The target is a DUF1642 domain-containing protein from Enterococcus faecalis, and the sequence used here may represent just one domain of it.

Target sequence: MMNTNEKEQLYYVDFINDGDVHKRLILDHENGKYNIVDWSDNLIGLVQEMFTEQEIKAIDERYWPFAVKLEEE

The binder is a nanobody of 121 residues, which meets the target through its loops CDR1, CDR2 and CDR3.

Starting sequence: QVQLQESGGGLVQAGGSLRLSCAASGRISSRFALGWFRQAPGTEREFVAAISWKNGNTYYADSVKGRFTISIDKAKNTVYLQMNSLKPEDTAVYYCAAWYAGRPIDNVDYWGQGTQVTVSS

Predicted structure:
Amino acid sequence: MMNTNEKEQLYYVDFINDGDVHKRLILDHENGKYNIVDWSDNLIGLVQEMFTEQEIKAIDERYWPFAVKLEEE
Amino acid sequence: QVQLQESGGGLVQAGGSLRLSCAASGRISSRFALGWFRQAPGTEREFVAAISWKNGNTYYADSVKGRFTISIDKAKNTVYLQMNSLKPEDTAVYYCAAWYAGRPIDNVDYWGQGTQVTVSS
């Protein structure tokens, strides 16, 4: 992002998010495949867990209701 | 909003060591990875090493595994790259970078200005 300070809103996609079970969408960049995994804090260089709205809808429009907004710290 | 400033580059003989520092100014999100990329003349910028700001987990390019070590000092808002057993092919401008750890590593949000590392044979 060389020409702007604007950032697109990022989301997790969490299919199950209650106190006992967390199922999150990831994209594995080594094989290009999507998987659903339990919660994980550390995905550096292995997988993608944060997506834009356009990315989520391009995967499957039905995933959008499961988007969880990444809040600014 | 985040500014990154590298230091510690220089000229070193093959087999030698050098430690790079990258001081960040501004607020670093706990969700960021910080890391290093490098670019030799006539080549594309390539990934070197990364560390998660939150939990300290690391990831290295195959070409530097076992020789380079990335670390952080949260109190100083600084990331380090300890480079040991340096080879002439490590010669490059090294760039500090910051990005969301859950995004692809080519989605860098902030770049430093670069510091030159030259390894003579």
């Amino acid at each position: 992002m060389m020409n702007t300070n604007e950032k697109e809103q990022l989301y997790y996609v969490d299919f199950i998010n209650d106190g006992d079970v967390h199922k999150r969408l990831i994209l594995d960049h080594e094989n290009g495949k999507y998987n659903i995994v339990d919660w994980s804090d550390n995905l550096i260089g292995l997988v993608q867990e944060m997506f834009t709205e356009q990315e989520i809808k391009a995967i499957d429009e039905r995933y959008w209701p499961f988007a969880v907004k990444l809040e600014e710290e | 909003q985040v500014q990154l400033q590298e230091s510690g580059g220089g000229l070193v003989q093959a087999g030698g060591s050098l430690r790079l520092s990258c001081a960040a100014s501004g607020r670093i999100s706990s969700r960021f990875a910080l890391g290093w990329f490098r670019q030799a003349p006539g080549t594309e910028r390539e990934f070197v090493a990364a560390i998660s700001w939150k939990n300290g987990n690391t990831y290295y390019a195959d070409s530097v595994k076992g020789r380079f070590t990335i670390s952080i000092d949260k109190a100083k808002n600084t990331v380090y790259l300890q480079m040991n057993s340096l080879k002439p092919e490590d010669t490059a401008v090294y760039y500090c970078a910051a990005w969301y750890a859950g995004r692809p590593i080519d989605n860098v949000d902030y770049w430093g200005q670069g510091t030159q590392v030259t390894v003579s044979s």

Residues are numbered sequentially along each chain, not by an antibody scheme. The site on the target includes D41 and N42 in a helix, a loop running from I44 to T52, the helical E55, the nearby L10, and the tail from L70 to E73. It mixes acidic and hydrophobic side chains.

Every structure and binding effect described here is predicted by computation, not measured in a laboratory. Each candidate carries one mutation and is compared with the running best, initially the starting sequence.

## Candidate 1: R103Y

Binder R103, in CDR3, lies against target L10 and M50, hydrogen-bonds to the M50 backbone and forms a salt bridge with target E55. For R103Y, the computed result is much weaker binding. The variant cannot be placed reliably on the target, so its contacts are unknown. Tyrosine probably cannot replace arginine's combination of a flexible hydrocarbon stem and a charged tip.

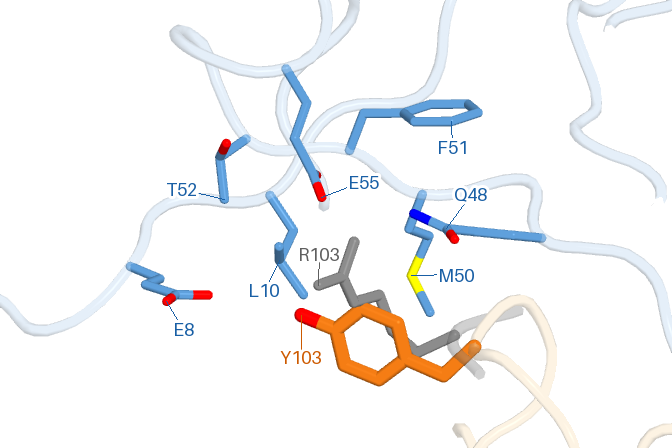
R103Y beside target L10, M50 and E55, with the old side chain gray, the new one orange and target residues blue. Only one of the repeated predictions is pictured each time, with dashes for its possible hydrogen bonds; the text follows the consensus of the predictions, so the two can differ.

## Candidate 2: W99K

Binder W99, in CDR3, has no consistent contact with the target. The predicted consequence of W99K for complex formation is a gain, and it is carried forward. The lysine makes no lasting contact either, but binder N55 gains a hydrogen bond to the target's D41 backbone, while binder Y100 leaves target L70. The benefit may be indirect, through loop shape or added positive charge near an acidic protein.

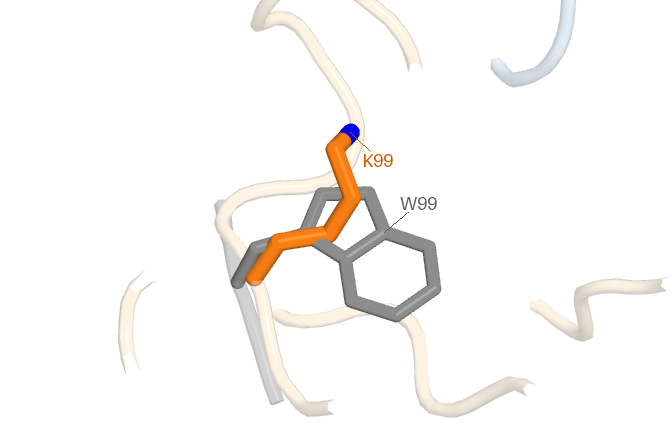
W99K, with no target residue close enough to be drawn.

## Candidate 3: N57K

Binder N57, in CDR2, only grazes target I44. N57K is expected to make the binder inferior to the running best. The lysine brushes target D41, N42 and I44 without forming a salt bridge, and binder A101 loses its contact with N42. Added positive charge is apparently not enough in itself.

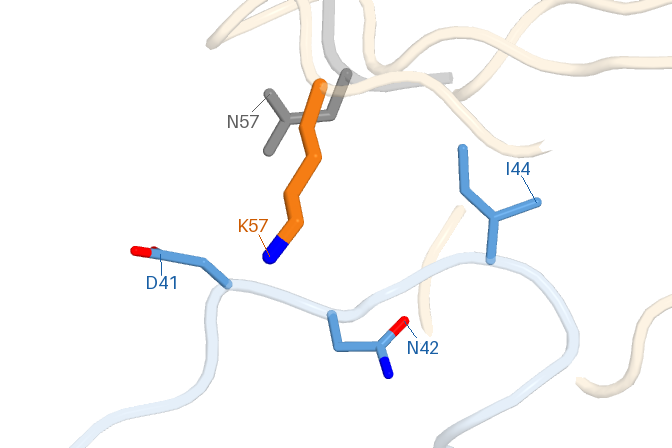
N57K near target D41, N42 and I44.

## Candidate 4: R31H

Binder R31, in CDR1, rests against target M50 and L70 and hydrogen-bonds to the target's E71 backbone. The R31H variant's predicted affinity increases, making it the running best. Histidine gives up M50 but keeps the other contacts, and binder Y100 returns to L70. A compact polar ring may fit beside the target's tail more comfortably than a long arginine.

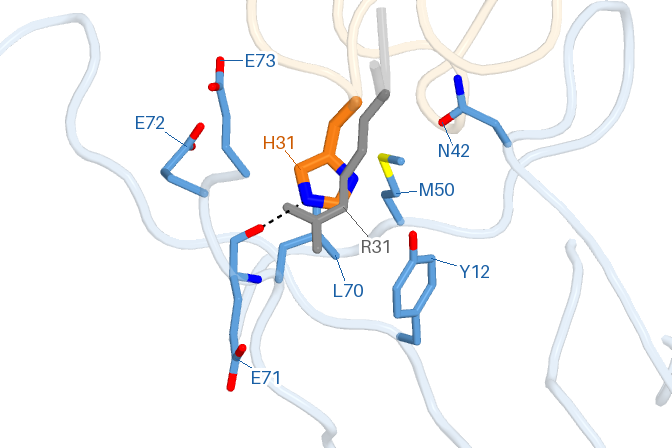
R31H among target M50, L70 and E71.

## Candidate 5: A101V

Binder A101, in CDR3, sits against target N42. With A101V, modelled engagement of the target falls far below that of the running best. Valine touches target I44 instead, and binder S30 and S52 lose their hydrogen bonds to N42. Binder R27 also trades its salt bridge with target E73 for a backbone hydrogen bond. The branched side chain probably needs more room than this spot offers.

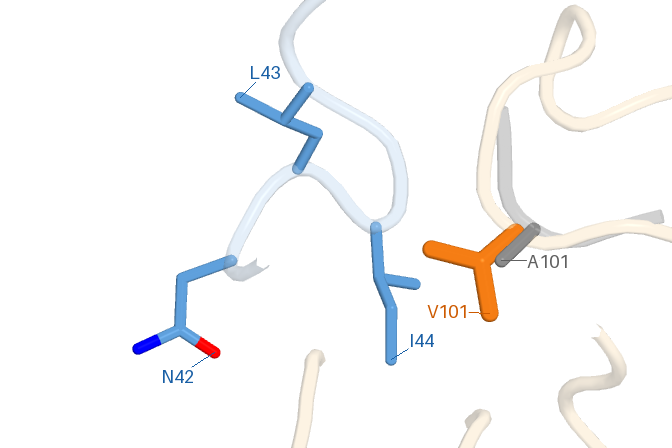
A101V next to target N42, L43 and I44.

## Candidate 6: H31D

Binder H31 contacts target L70 and hydrogen-bonds to the target's E71 backbone. The calculation for H31D gives weaker binding. Aspartate touches target M50 and L70 but loses the hydrogen bond, while the links from binder R27 to target E73 and binder S52 to target N42 also go. Unlike arginine or histidine, a carboxylate cannot donate a hydrogen bond, and the acidic tail probably repels it.

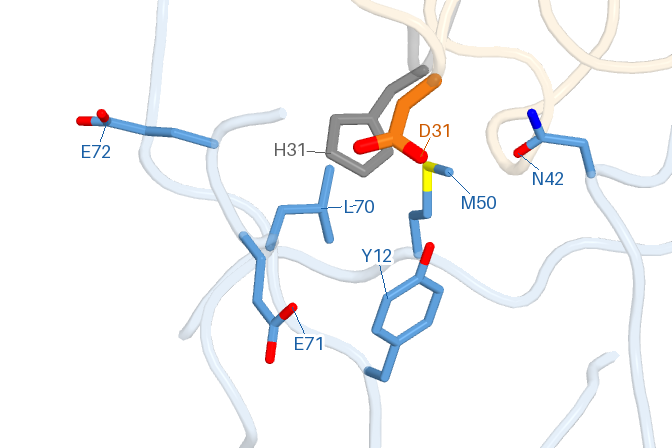
H31D among target M50, L70, E71 and E72.

## Candidate 7: A33T

Binder A33, in CDR1, lightly touches target I44. For complex formation, A33T brings a large predicted loss. Threonine holds no regular contact with the target. Binder Y100 gains contact with target E72, but binder S30, S52 and A101 all lose their hold on target N42. A polar, beta-branched side chain may sit poorly here, though the contacts do not establish the cause.

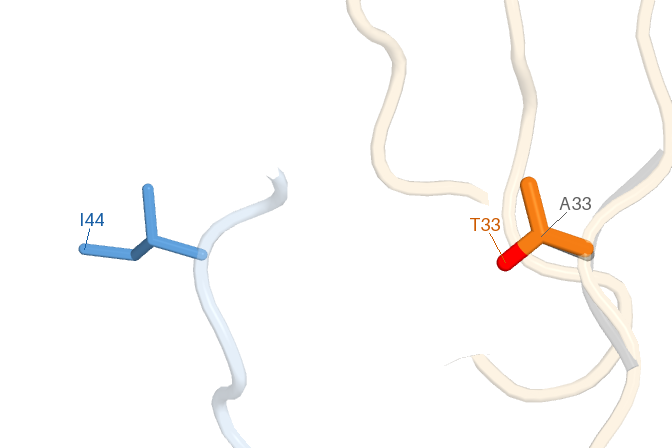
A33T near target I44.

## Candidate 8: G102S

Binder G102, in CDR3, pairs its backbone with that of target E49 and M50 through hydrogen bonds. G102S is predicted to leave the binder far inferior to the running best. Serine keeps the pairing and even adds hydrogen bonds to target N42 and E49. However, binder S30 and S52 lose their bonds to N42, and binder K54 loses its salt bridge with target D41. Fitting a side chain into this close approach probably displaces the other loops, so new local contacts can mislead.

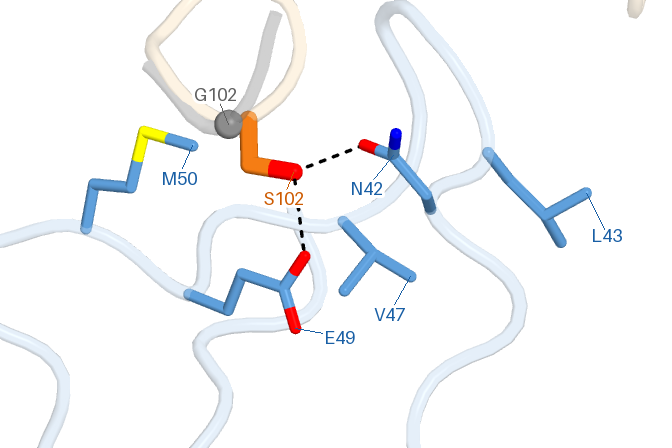
G102S beside target N42, E49 and M50.

## Candidate 9: I51V

Binder I51, in CDR2, has only marginal contact with target I44. The I51V variant's computed affinity is about maintained, and the running best stays unchanged. Valine skims I44 in the same way, suggesting that the missing methyl group contributes little to the interface.

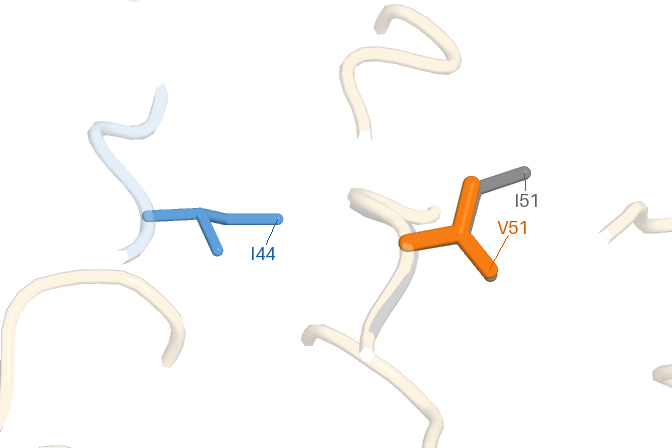
I51V near target I44.

## Candidate 10: A101P

This mutation returns to binder A101, which lies against target N42. Under A101P, predicted engagement is greatly reduced, and no trustworthy arrangement of the complex emerges. Proline restricts the backbone and removes an amide hydrogen, which could distort the pairing made by the neighboring G102. Together with the valine result, this suggests a need for a small, undemanding residue.

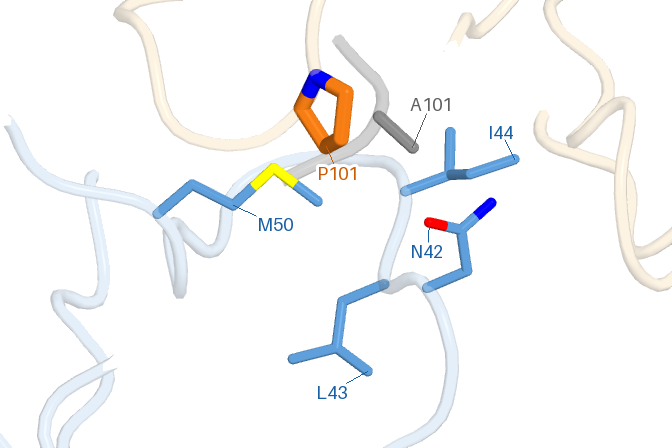
A101P laid onto the earlier design's pose, beside target N42, I44 and M50.

## Candidate 11: K54Y

Binder K54, in CDR2, lies along target D41 and forms a salt bridge with it. Computed binding for K54Y is much weaker. Tyrosine merely brushes target N42, and binder S30, S52 and A101 lose their contacts with that residue. Binder Y59 and Y100 gain contacts with target L46 and E72, respectively. These apparently cannot make up for the lost charge pair and the disturbance around it.

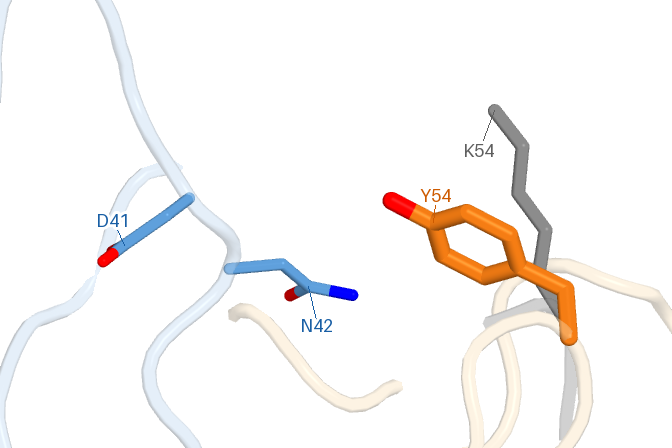
K54Y beside target D41 and N42.

## Candidate 12: A33L

Binder A33, with its slight contact to target I44, now becomes leucine. The modelled consequence of A33L is a gain in binding, and it joins the running best. Leucine itself only grazes target G45. Elsewhere, binder H31 gains a hydrogen bond to target Y12 and contact with M50, and binder Y59 bonds to the target's I44 backbone. The R27 salt bridge to target E73 is lost, as are the S30 and S52 bonds to target N42.

Threonine here also loses those N42 bonds, so their loss alone cannot decide the outcome. Leucine, which is nonpolar and branches farther from the backbone, may settle the loops into a better arrangement.

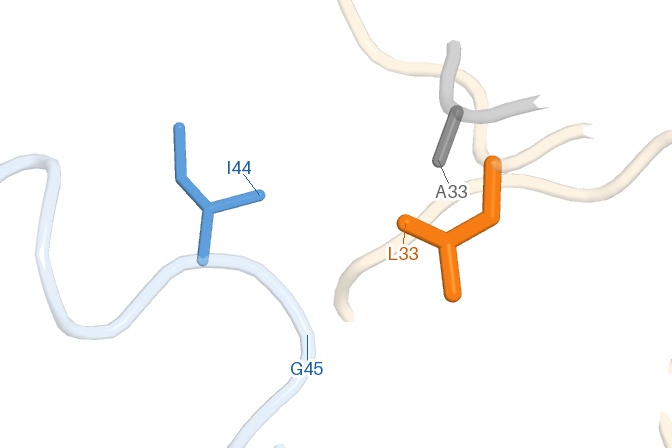
A33L near target I44 and G45.

## Candidate 13: N55R

Binder N55, in CDR2, hydrogen-bonds to the backbone of target D41. N55R is expected to make the binder far inferior to the running best. Arginine lies against target N42 without that bond. Binder Y100 gains contact with target L70, but binder H31 loses its bonds to target Y12 and E71, and binder Y59 leaves target L46. The long side chain probably shifts the whole binder.

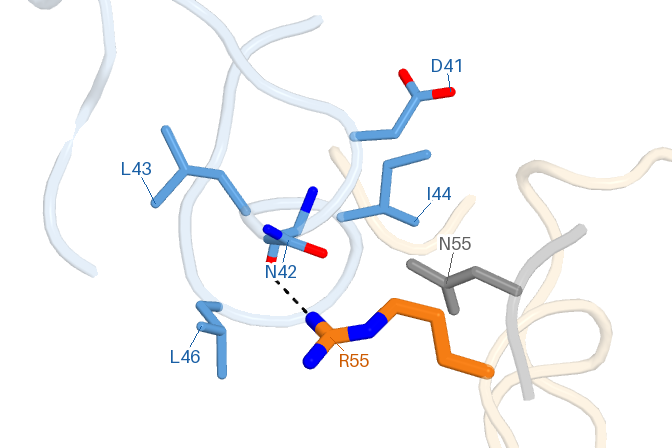
N55R beside target D41, N42 and I44.

## Candidate 14: N55A

The same binder asparagine, bonded to the target's D41 backbone, is now cut back to alanine. The N55A variant's predicted affinity decreases, though less than with arginine. Alanine makes no persistent contact, and the rest of the interface holds. The comparison suggests that the hydrogen bond is useful in itself, and that excess bulk adds a further cost.

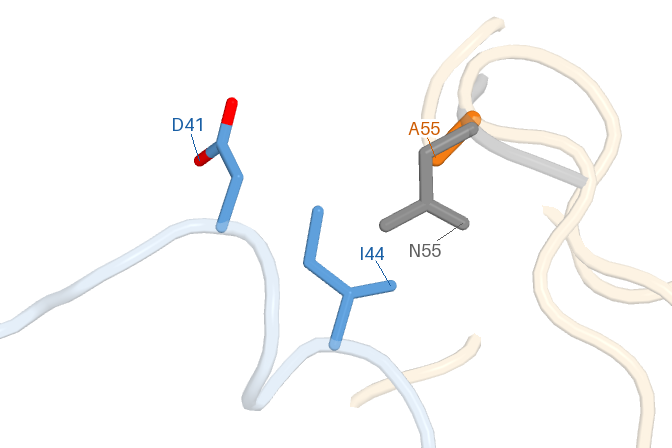
N55A near target D41 and I44.

## Candidate 15: P104Y

Binder P104, in CDR3, rests against target Q48. With P104Y, computed engagement drops far below that of the running best. Tyrosine contacts target H29 instead, and binder Y100 reaches target L70, but binder Y59 comes away from target G45 and L46. Proline's compact, rigid ring may hold CDR3 in a shape that lets both loops seat properly.

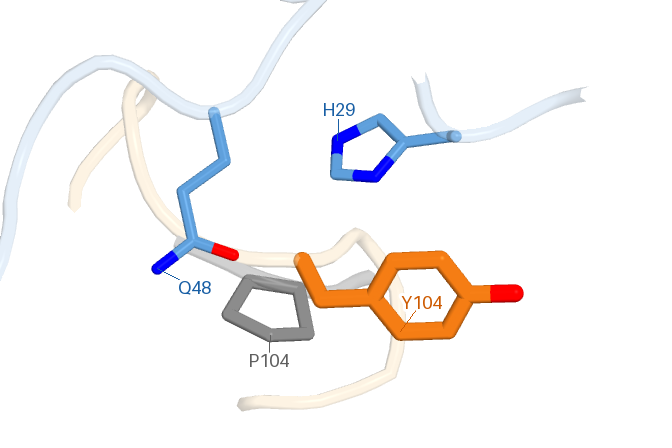
P104Y beside target H29 and Q48.

## Candidate 16: S29H

Binder S29, in CDR1, hydrogen-bonds to target E72. The prediction for S29H is weaker binding. The new histidine bonds to the target's E71 backbone and touches E73, to which binder S30 also gains hydrogen bonds. Binder H31 moves toward target I44, losing L70 and E71, and binder Y100 loses its bond to target E72. The larger residue seems to compete with H31 for the tail.

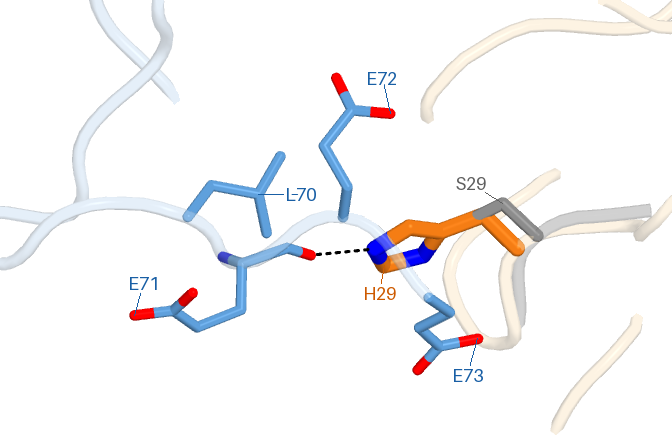
S29H beside the target's tail, L70 to E73.

## The resulting design

The best design is candidate 12, which combines W99K, R31H and A33L and is predicted to bind far better than the starting nanobody, with a confidently modelled interface.

Final sequence: QVQLQESGGGLVQAGGSLRLSCAASGRISSHFLLGWFRQAPGTEREFVAAISWKNGNTYYADSVKGRFTISIDKAKNTVYLQMNSLKPEDTAVYYCAAKYAGRPIDNVDYWGQGTQVTVSS

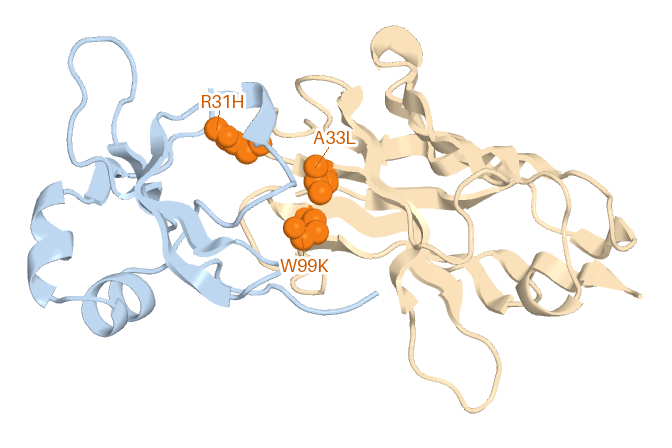
The final complex, with the target pale blue, the binder pale orange and the side chains that differ from the start as orange spheres.

## What this target wants

The predictions favor a CDR3 that fits closely along the target's central loop: a small alanine at 101, glycine at 102 for backbone pairing with target E49 and M50, and proline at 104 against target Q48. Binder Y100 and R103 cover the hydrophobic target L10 and M50 while offering polar tips to target E72 and E55.

In CDR2, they favor lysine at 54 for the charge of target D41 and asparagine at 55 for its backbone, with binder Y59 lying along target I44 to L46. In CDR1, they favor a small serine at 29 and histidine at 31, which links target Y12 to the tail. Binder K99 and L33 appear to help indirectly, and position 51 tolerates valine.

The changes to avoid, on these predictions, are larger residues at binder positions 29, 55, 101, 102 and 104, an acid at 31, threonine at 33, and loss of the charges at 54 and 103. Positive charge does not help everywhere on this acidic target, as positions 55 and 57 show, and a new contact seems worthwhile only if the rest of the interface stays well seated.